A minibinder against a fungal metallo-endopeptidase domain

The binder covered a helical stretch of the target's surface, where small hydrophobic side chains lay among arginines and a glutamate, along with parts of the neighboring loops. The target was a lysine-specific metallo-endopeptidase domain-containing protein from Exophiala mesophila, possibly represented by just one domain. None of the binders was made or assayed, so every structure and outcome here is a prediction.

Target sequence: MPGYTCAGLGDRDTDLMLSPAGVLLHEYMHWSYLFRHVPRFDHYIRDGMVQDYKGPHPDSGYGFFNAARLRALSIVEKPRYYYDNQVLQNADNYARYALSKYWSFICGKTFGQTRDRQDELRRIPIPGLVEPSQIPFPV

Starting binder, 81 residues: GQIERNKDRIKEIVAELKRSGRKEKRELTFLELDPEYGNVILVAVIEVDASGNVEVRVAASLGDERISEEAKREIERIISQ

The binder presented a three-stranded sheet to the target helix carrying Phe65, Arg69, Ala72 and Val76. This starting design was the first incumbent, the best design so far, and each mutant was built from the incumbent of the moment and compared with it.

Isoleucine in place of Val45, on the binder's second strand, scored below the incumbent. Valine had rested against the target's Val76. Isoleucine kept that contact and also reached Glu77, but the binder shifted on the target, so the additional contact came with no overall benefit in this setting.

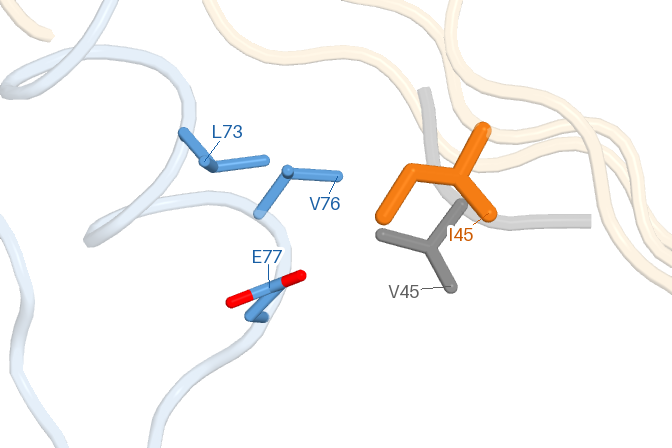
Isoleucine in place of Val45 near the target's Leu73, Val76 and Glu77, with the old side chain gray, the new one orange and target residues blue. Throughout, dashed lines are the polar contacts of just the one model drawn; some don't hold up in repeat predictions, and the text doesn't count them.

Glutamate in place of Asn39, on the same strand, scored about level with the incumbent. Asparagine had only brushed the target's Arg12, Gln113 and Arg115. Glutamate lay against Arg115, formed a salt bridge with it and made a backbone hydrogen bond with Arg12. The charges matched, but a salt bridge can repay little more than the cost of displacing water. The change was not kept.

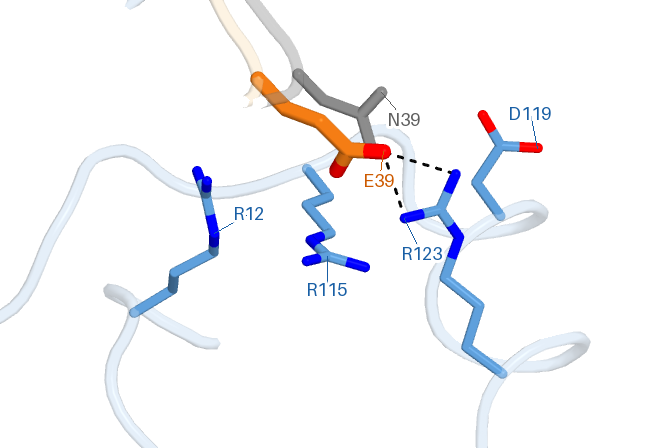
Glutamate in place of Asn39, with the target's Arg12, Arg115, Asp119 and Arg123.

With glycine in place of Ser61, in the loop after the third strand, the mutant scored far below the incumbent. Serine had touched the target's Ala68 and hydrogen-bonded to Gln113, with a backbone hydrogen bond to Arg71 as well. The mutant could not be placed reliably on the target. Losing the hydroxyl and loosening the loop may both have mattered.

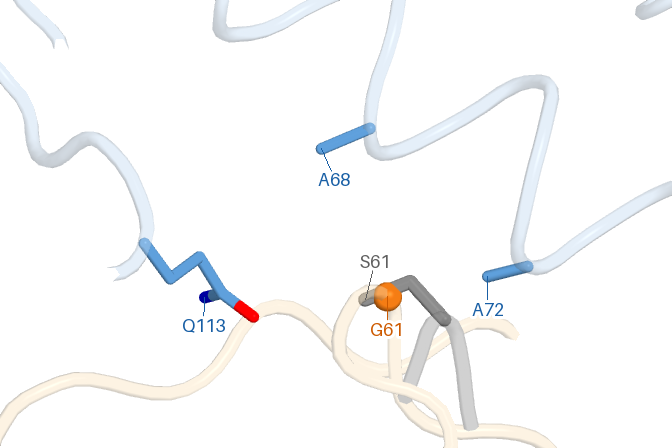
Glycine in place of Ser61, with the target's Ala68, Ala72 and Gln113.

Next door, tyrosine in place of Leu62 scored below the incumbent. Leucine had leaned on the target's Gln113, whereas the mutant's binding position was uncertain. A long, rigid ring may have fitted this spot less well than a compact aliphatic side chain.

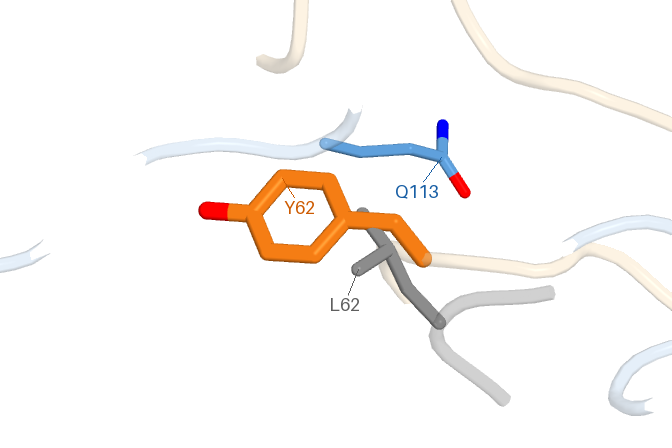
Tyrosine in place of Leu62, beside the target's Gln113.

Isoleucine in place of Val43, in the middle of the second strand, scored far below the incumbent. Valine had nestled among the target's Arg69, Ala72 and Leu73, and no dependable model of the complex emerged without it. Since isoleucine is just one carbon larger, the likely reading was that this site had little spare room.

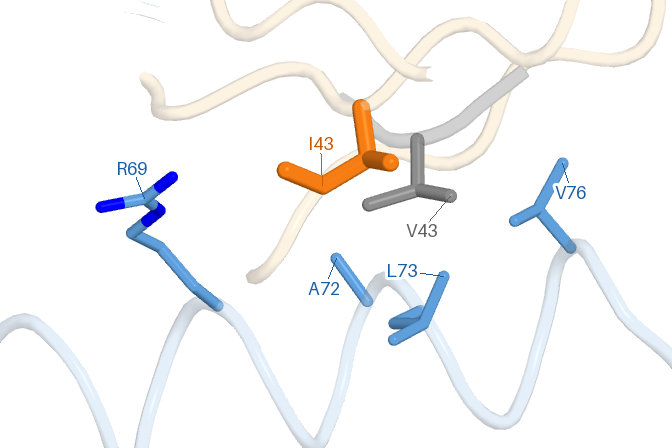
Isoleucine in place of Val43, with the target's Arg69, Ala72, Leu73 and Val76.

On the first strand, tyrosine in place of Lys25 scored far below the incumbent. Lysine had formed a salt bridge with the target's Glu77, which a neutral ring could not supply. The mutant's placement was unreliable, leaving it unclear whether lost charge or added bulk was responsible.

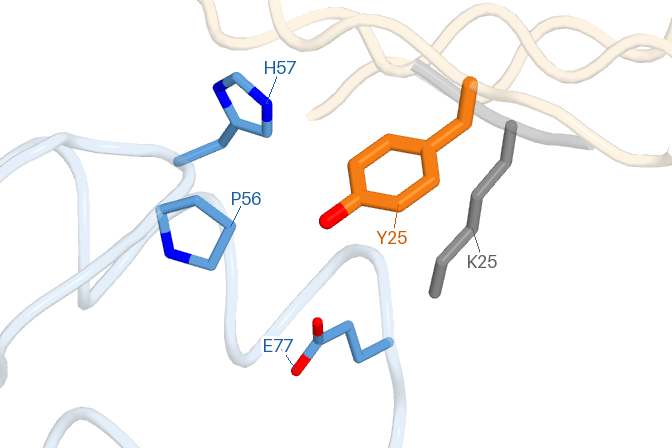
Tyrosine in place of Lys25, with the target's Pro56, His57 and Glu77.

Threonine in place of Glu27, farther along that strand, scored above the incumbent. Glutamate had held a negative charge close to the target's Glu77. Threonine instead settled against the target's His57 and made a backbone hydrogen bond with it, while the binder's Asn39 gained firmer contact with Arg115. Relief of the repulsion probably helped, as might threonine's preference for strands. This mutant became the incumbent.

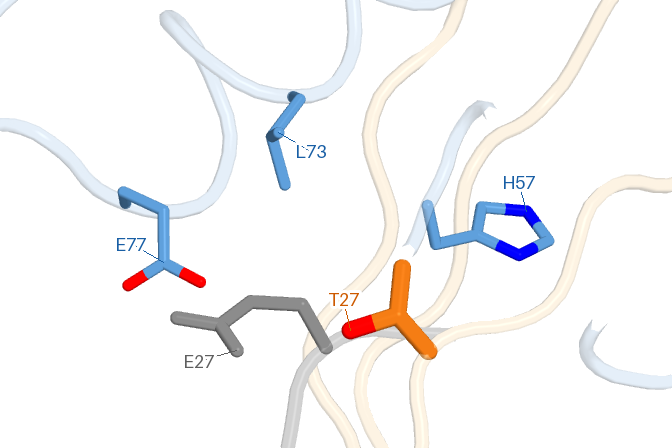
Threonine in place of Glu27, with the target's His57, Leu73 and Glu77.

A mutant combining valine in place of Ile13, tyrosine in place of Leu28 and tryptophan in place of Phe30 scored far below the incumbent. Ile13, in the binder's helix, and Phe30, on the first strand, had lacked steady target contacts, and Leu28 had only grazed the target's His57. No trustworthy complex was predicted. The binder's own packing may have suffered, though no single change could be blamed.

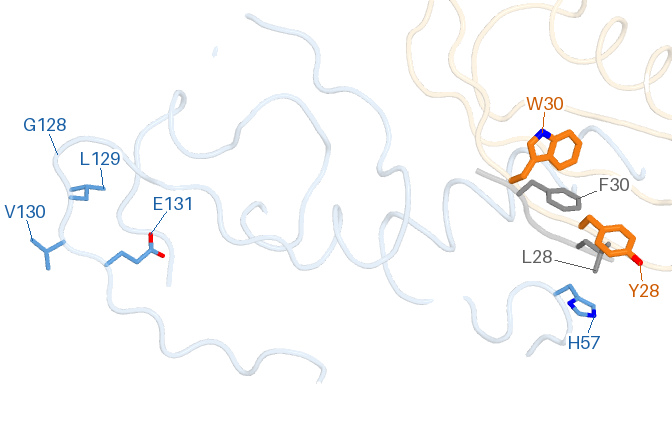
Tyrosine in place of Leu28 and tryptophan in place of Phe30, with the target's His57, Gly128, Leu129, Val130 and Glu131.

Aspartate in place of Ser61 scored below the incumbent. It retained serine's contact with the target's Ala68 and the hydrogen bonds to Arg71 and Gln113, but the binder moved. The contacts alone did not explain the drop; perhaps a larger, charged group could keep them only by displacing the binder.

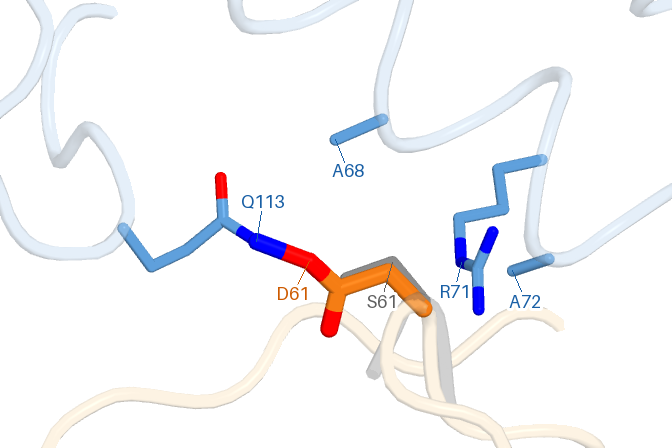
Aspartate in place of Ser61, with the target's Ala68, Arg71, Ala72 and Gln113.

Glutamate in place of Asn39, glycine in place of Val40 and isoleucine in place of Val45, all on the second strand, together scored above the incumbent. Glu39 added a salt bridge to the existing contact with the target's Arg115. Position 40 had no steady target contact before or after, and Ile45 met Val76 as valine had. Neither Glu39 nor Ile45 had helped alone in the starting design, so the gain could have come from Gly40, the combination or the presence of Thr27. All three changes were carried forward.

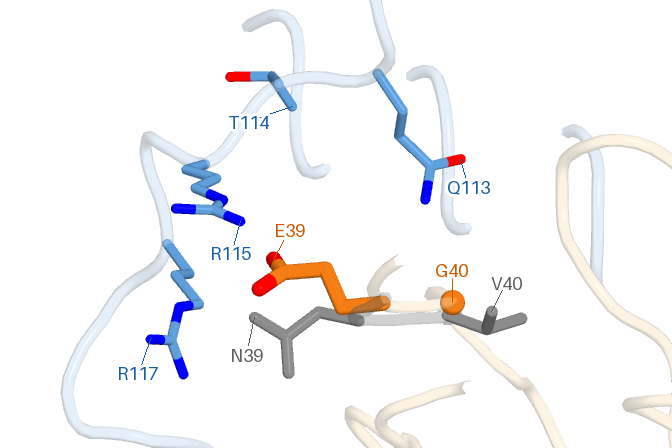
Glutamate in place of Asn39 and glycine in place of Val40, with the target's Gln113, Thr114, Arg115 and Arg117.

Valine in place of Thr29, asparagine back in place of Glu39 and aspartate in place of Ser61 gave a mutant that scored far below the incumbent. Thr29, on the first strand, had hydrogen-bonded to the target's His57 and Arg69, and valine offered a similar shape without the hydroxyl. Asparagine gave up the charge that paired with Arg115, and aspartate had already scored lower on its own. The binding position became uncertain, and the loss could not be divided among the changes.

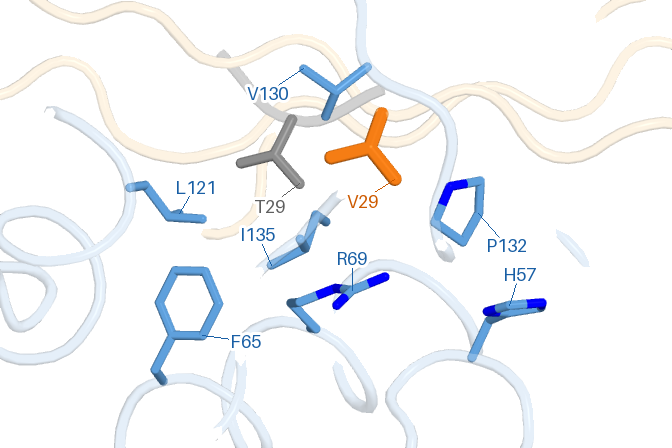
Valine in place of Thr29, with the target's His57, Phe65, Arg69, Leu121, Val130, Pro132 and Ile135.

The mutant with isoleucine in place of Arg26, arginine in place of Leu28 and histidine in place of Ala59 scored far below the incumbent. Neither new first-strand residue held a steady target contact. On the third strand, His59 kept alanine's contacts with the target's Ile75 and Val76 and added Ala72. The binder shifted, bringing its Ile41 to Ala68 and Ile45 to Glu77, while Thr27 and Thr29 lost hydrogen bonds with the target's His57. Crowding by the new ring was plausible, but that change was not isolated.

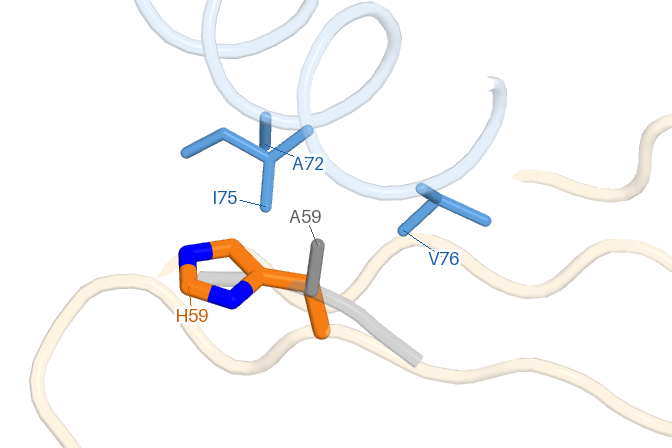
Histidine in place of Ala59, with the target's Ala72, Ile75 and Val76.

In the binder's helix, histidine in place of Arg9 scored above the incumbent. Arginine had touched the target's Val139 in the starting design but by now had no steady partner. Histidine lay against Phe137, in the target's C-terminal tail, and the binder's Asn6, Leu28 and Phe30 gained contact with that same ring. The shorter, aromatic side chain seemed to complete a pocket for the phenylalanine. This mutant took over as incumbent.

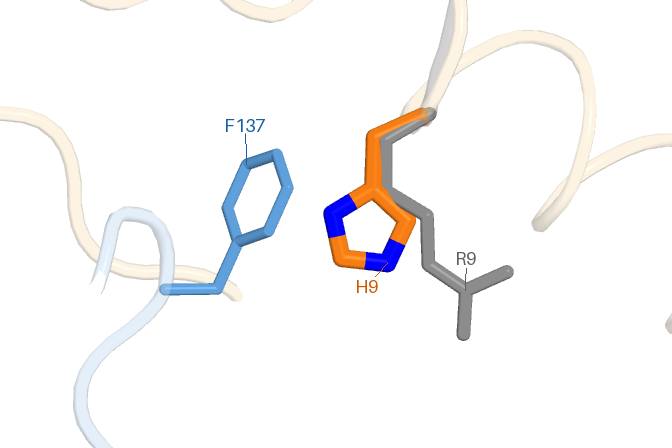
Histidine in place of Arg9 beside the target's Phe137, with the earlier binder overlaid on the new pose.

Glutamate in place of Ser61 scored far below the incumbent. Like serine, it touched the target's Ala68 and hydrogen-bonded to Gln113, and it added contact and a backbone hydrogen bond with Arg71. The binder shifted, however: its Ile41 gained a backbone hydrogen bond with Gln113, but His9 traded Phe137 for Ile126, Asn6 also left Phe137, and Thr27 lost its bond with the target's His57. The distant losses apparently outweighed the gains.

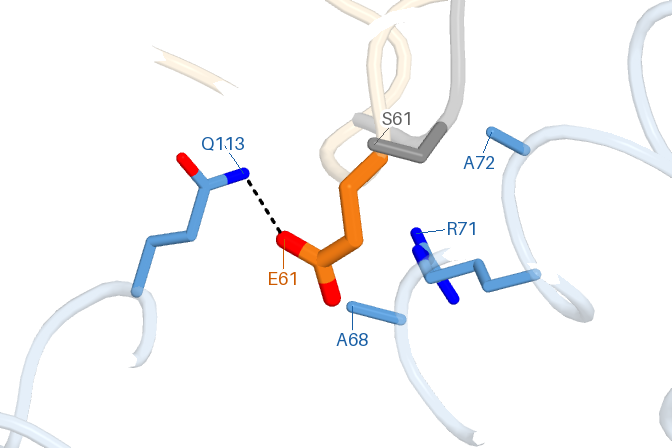
Glutamate in place of Ser61, with the target's Ala68, Arg71, Ala72 and Gln113.

Leucine in place of Ser61 scored far below the incumbent. It spread across the target's Ala68, Arg71 and Ala72 but could not hydrogen-bond to Gln113. The binder moved, and its Asn6, His9 and Leu28 came away from Phe137. Taken with glycine, aspartate and glutamate, this suggested that the position needed a side chain both small and polar.

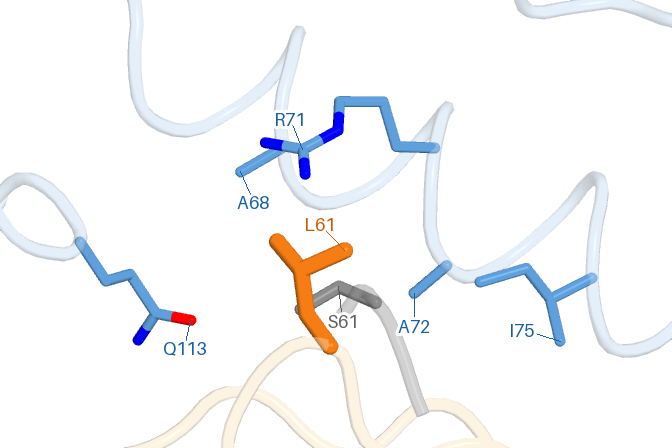
Leucine in place of Ser61, with the target's Ala68, Arg71, Ala72, Ile75 and Gln113.

With tyrosine in place of Thr29, the mutant scored far below the incumbent. Threonine had sat against the target's Arg69 and hydrogen-bonded to it, and the new complex could not be modelled with confidence. Tyrosine carries its hydroxyl much farther from the backbone, so, like valine earlier, it probably could not reproduce that close polar contact.

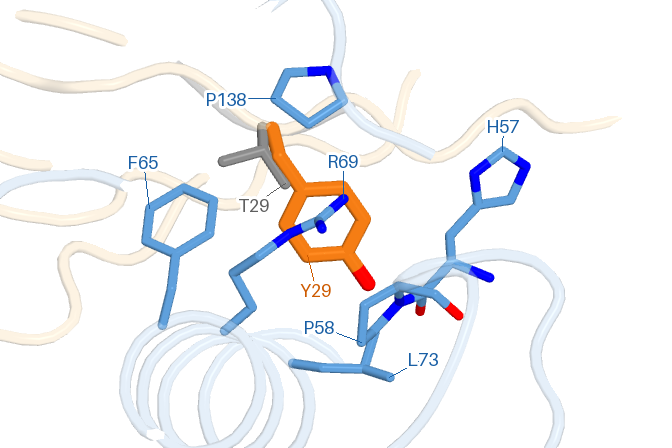
Tyrosine in place of Thr29, overlaid on the earlier design's pose, with the target's His57, Pro58, Phe65, Arg69, Leu73 and Pro138.

Asparagine in place of Leu28 scored far below the incumbent. Leucine had lined the pocket for the target's Phe137, and the mutant found no reliable binding position. Both earlier mutants that replaced this leucine, among other changes, had also fared badly before the pocket formed, so it may have supported the binder's own fold too.

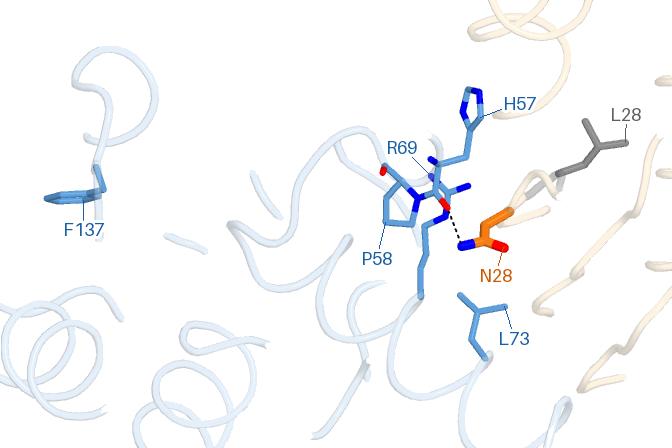
Asparagine in place of Leu28, with the target's His57, Pro58, Arg69, Leu73 and Phe137.

Valine in place of Ala60, on the third strand, scored far below the incumbent. Both residues only skimmed the target's Ala72 and Ile75, so local contacts did not account for the result. Elsewhere, the binder's Asn6 and Phe30 lost Phe137, and Thr27 lost its hydrogen bond with the target's His57. The added bulk may have disturbed packing within the binder.

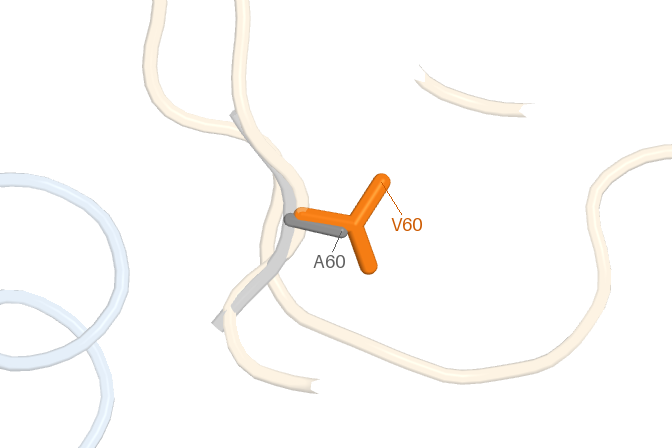
Valine in place of Ala60, with no target residue near enough to be drawn.

The best design overall was the mutant that introduced His9, which also carried Thr27, Glu39, Gly40 and Ile45. It scored far above the starting design, and its interface was predicted with confidence.

Final binder: GQIERNKDHIKEIVAELKRSGRKEKRTLTFLELDPEYGEGILVAIIEVDASGNVEVRVAASLGDERISEEAKREIERIISQ

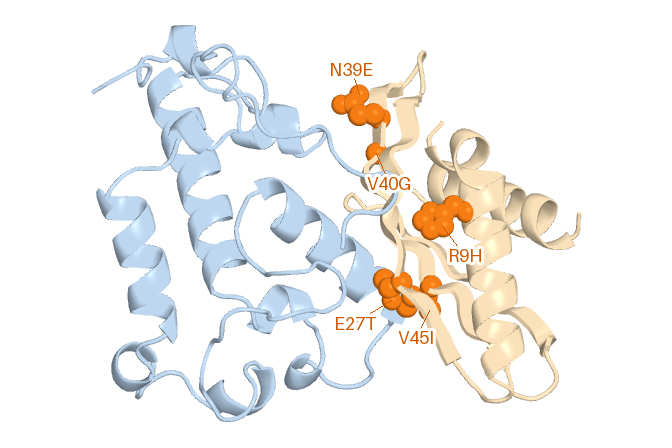
The whole final complex, with the target pale blue, the binder pale orange and the side chains that differ from the start as orange spheres.

The predictions favored a close fit of modest hydrophobic side chains along the target's helix. The binder's Ile41 covered Phe65, Arg69 and Gln113, Val43 fitted among Arg69, Ala72 and Leu73, and Ile45 and Ala59 met Val76. Around them, the binder's Leu31 touched Phe65 and Asp116, Leu62 touched Gln113, and Arg57 hydrogen-bonded to the backbone of Val76. Beyond the helix, the target's Phe137 appeared to want a pocket, which the binder supplied with Asn6, His9, Leu28 and Phe30.

At the polar sites, the models preferred short hydroxyl-bearing residues: Thr27 by the target's His57, Thr29 at Arg69 and Ser61 at Gln113. An acid at binder position 39 complemented the target's Arg115 and Arg12, pairing with the latter in the final model, though its separate benefit was not shown. The predictions argued against a negative charge near the target's Glu77, tyrosine at binder positions 25, 29 or 62, a polar residue at 28, extra bulk at 43 or 60, and every replacement tried for Ser61. Added contacts tended not to help predicted binding when they came with a shift of the whole binder.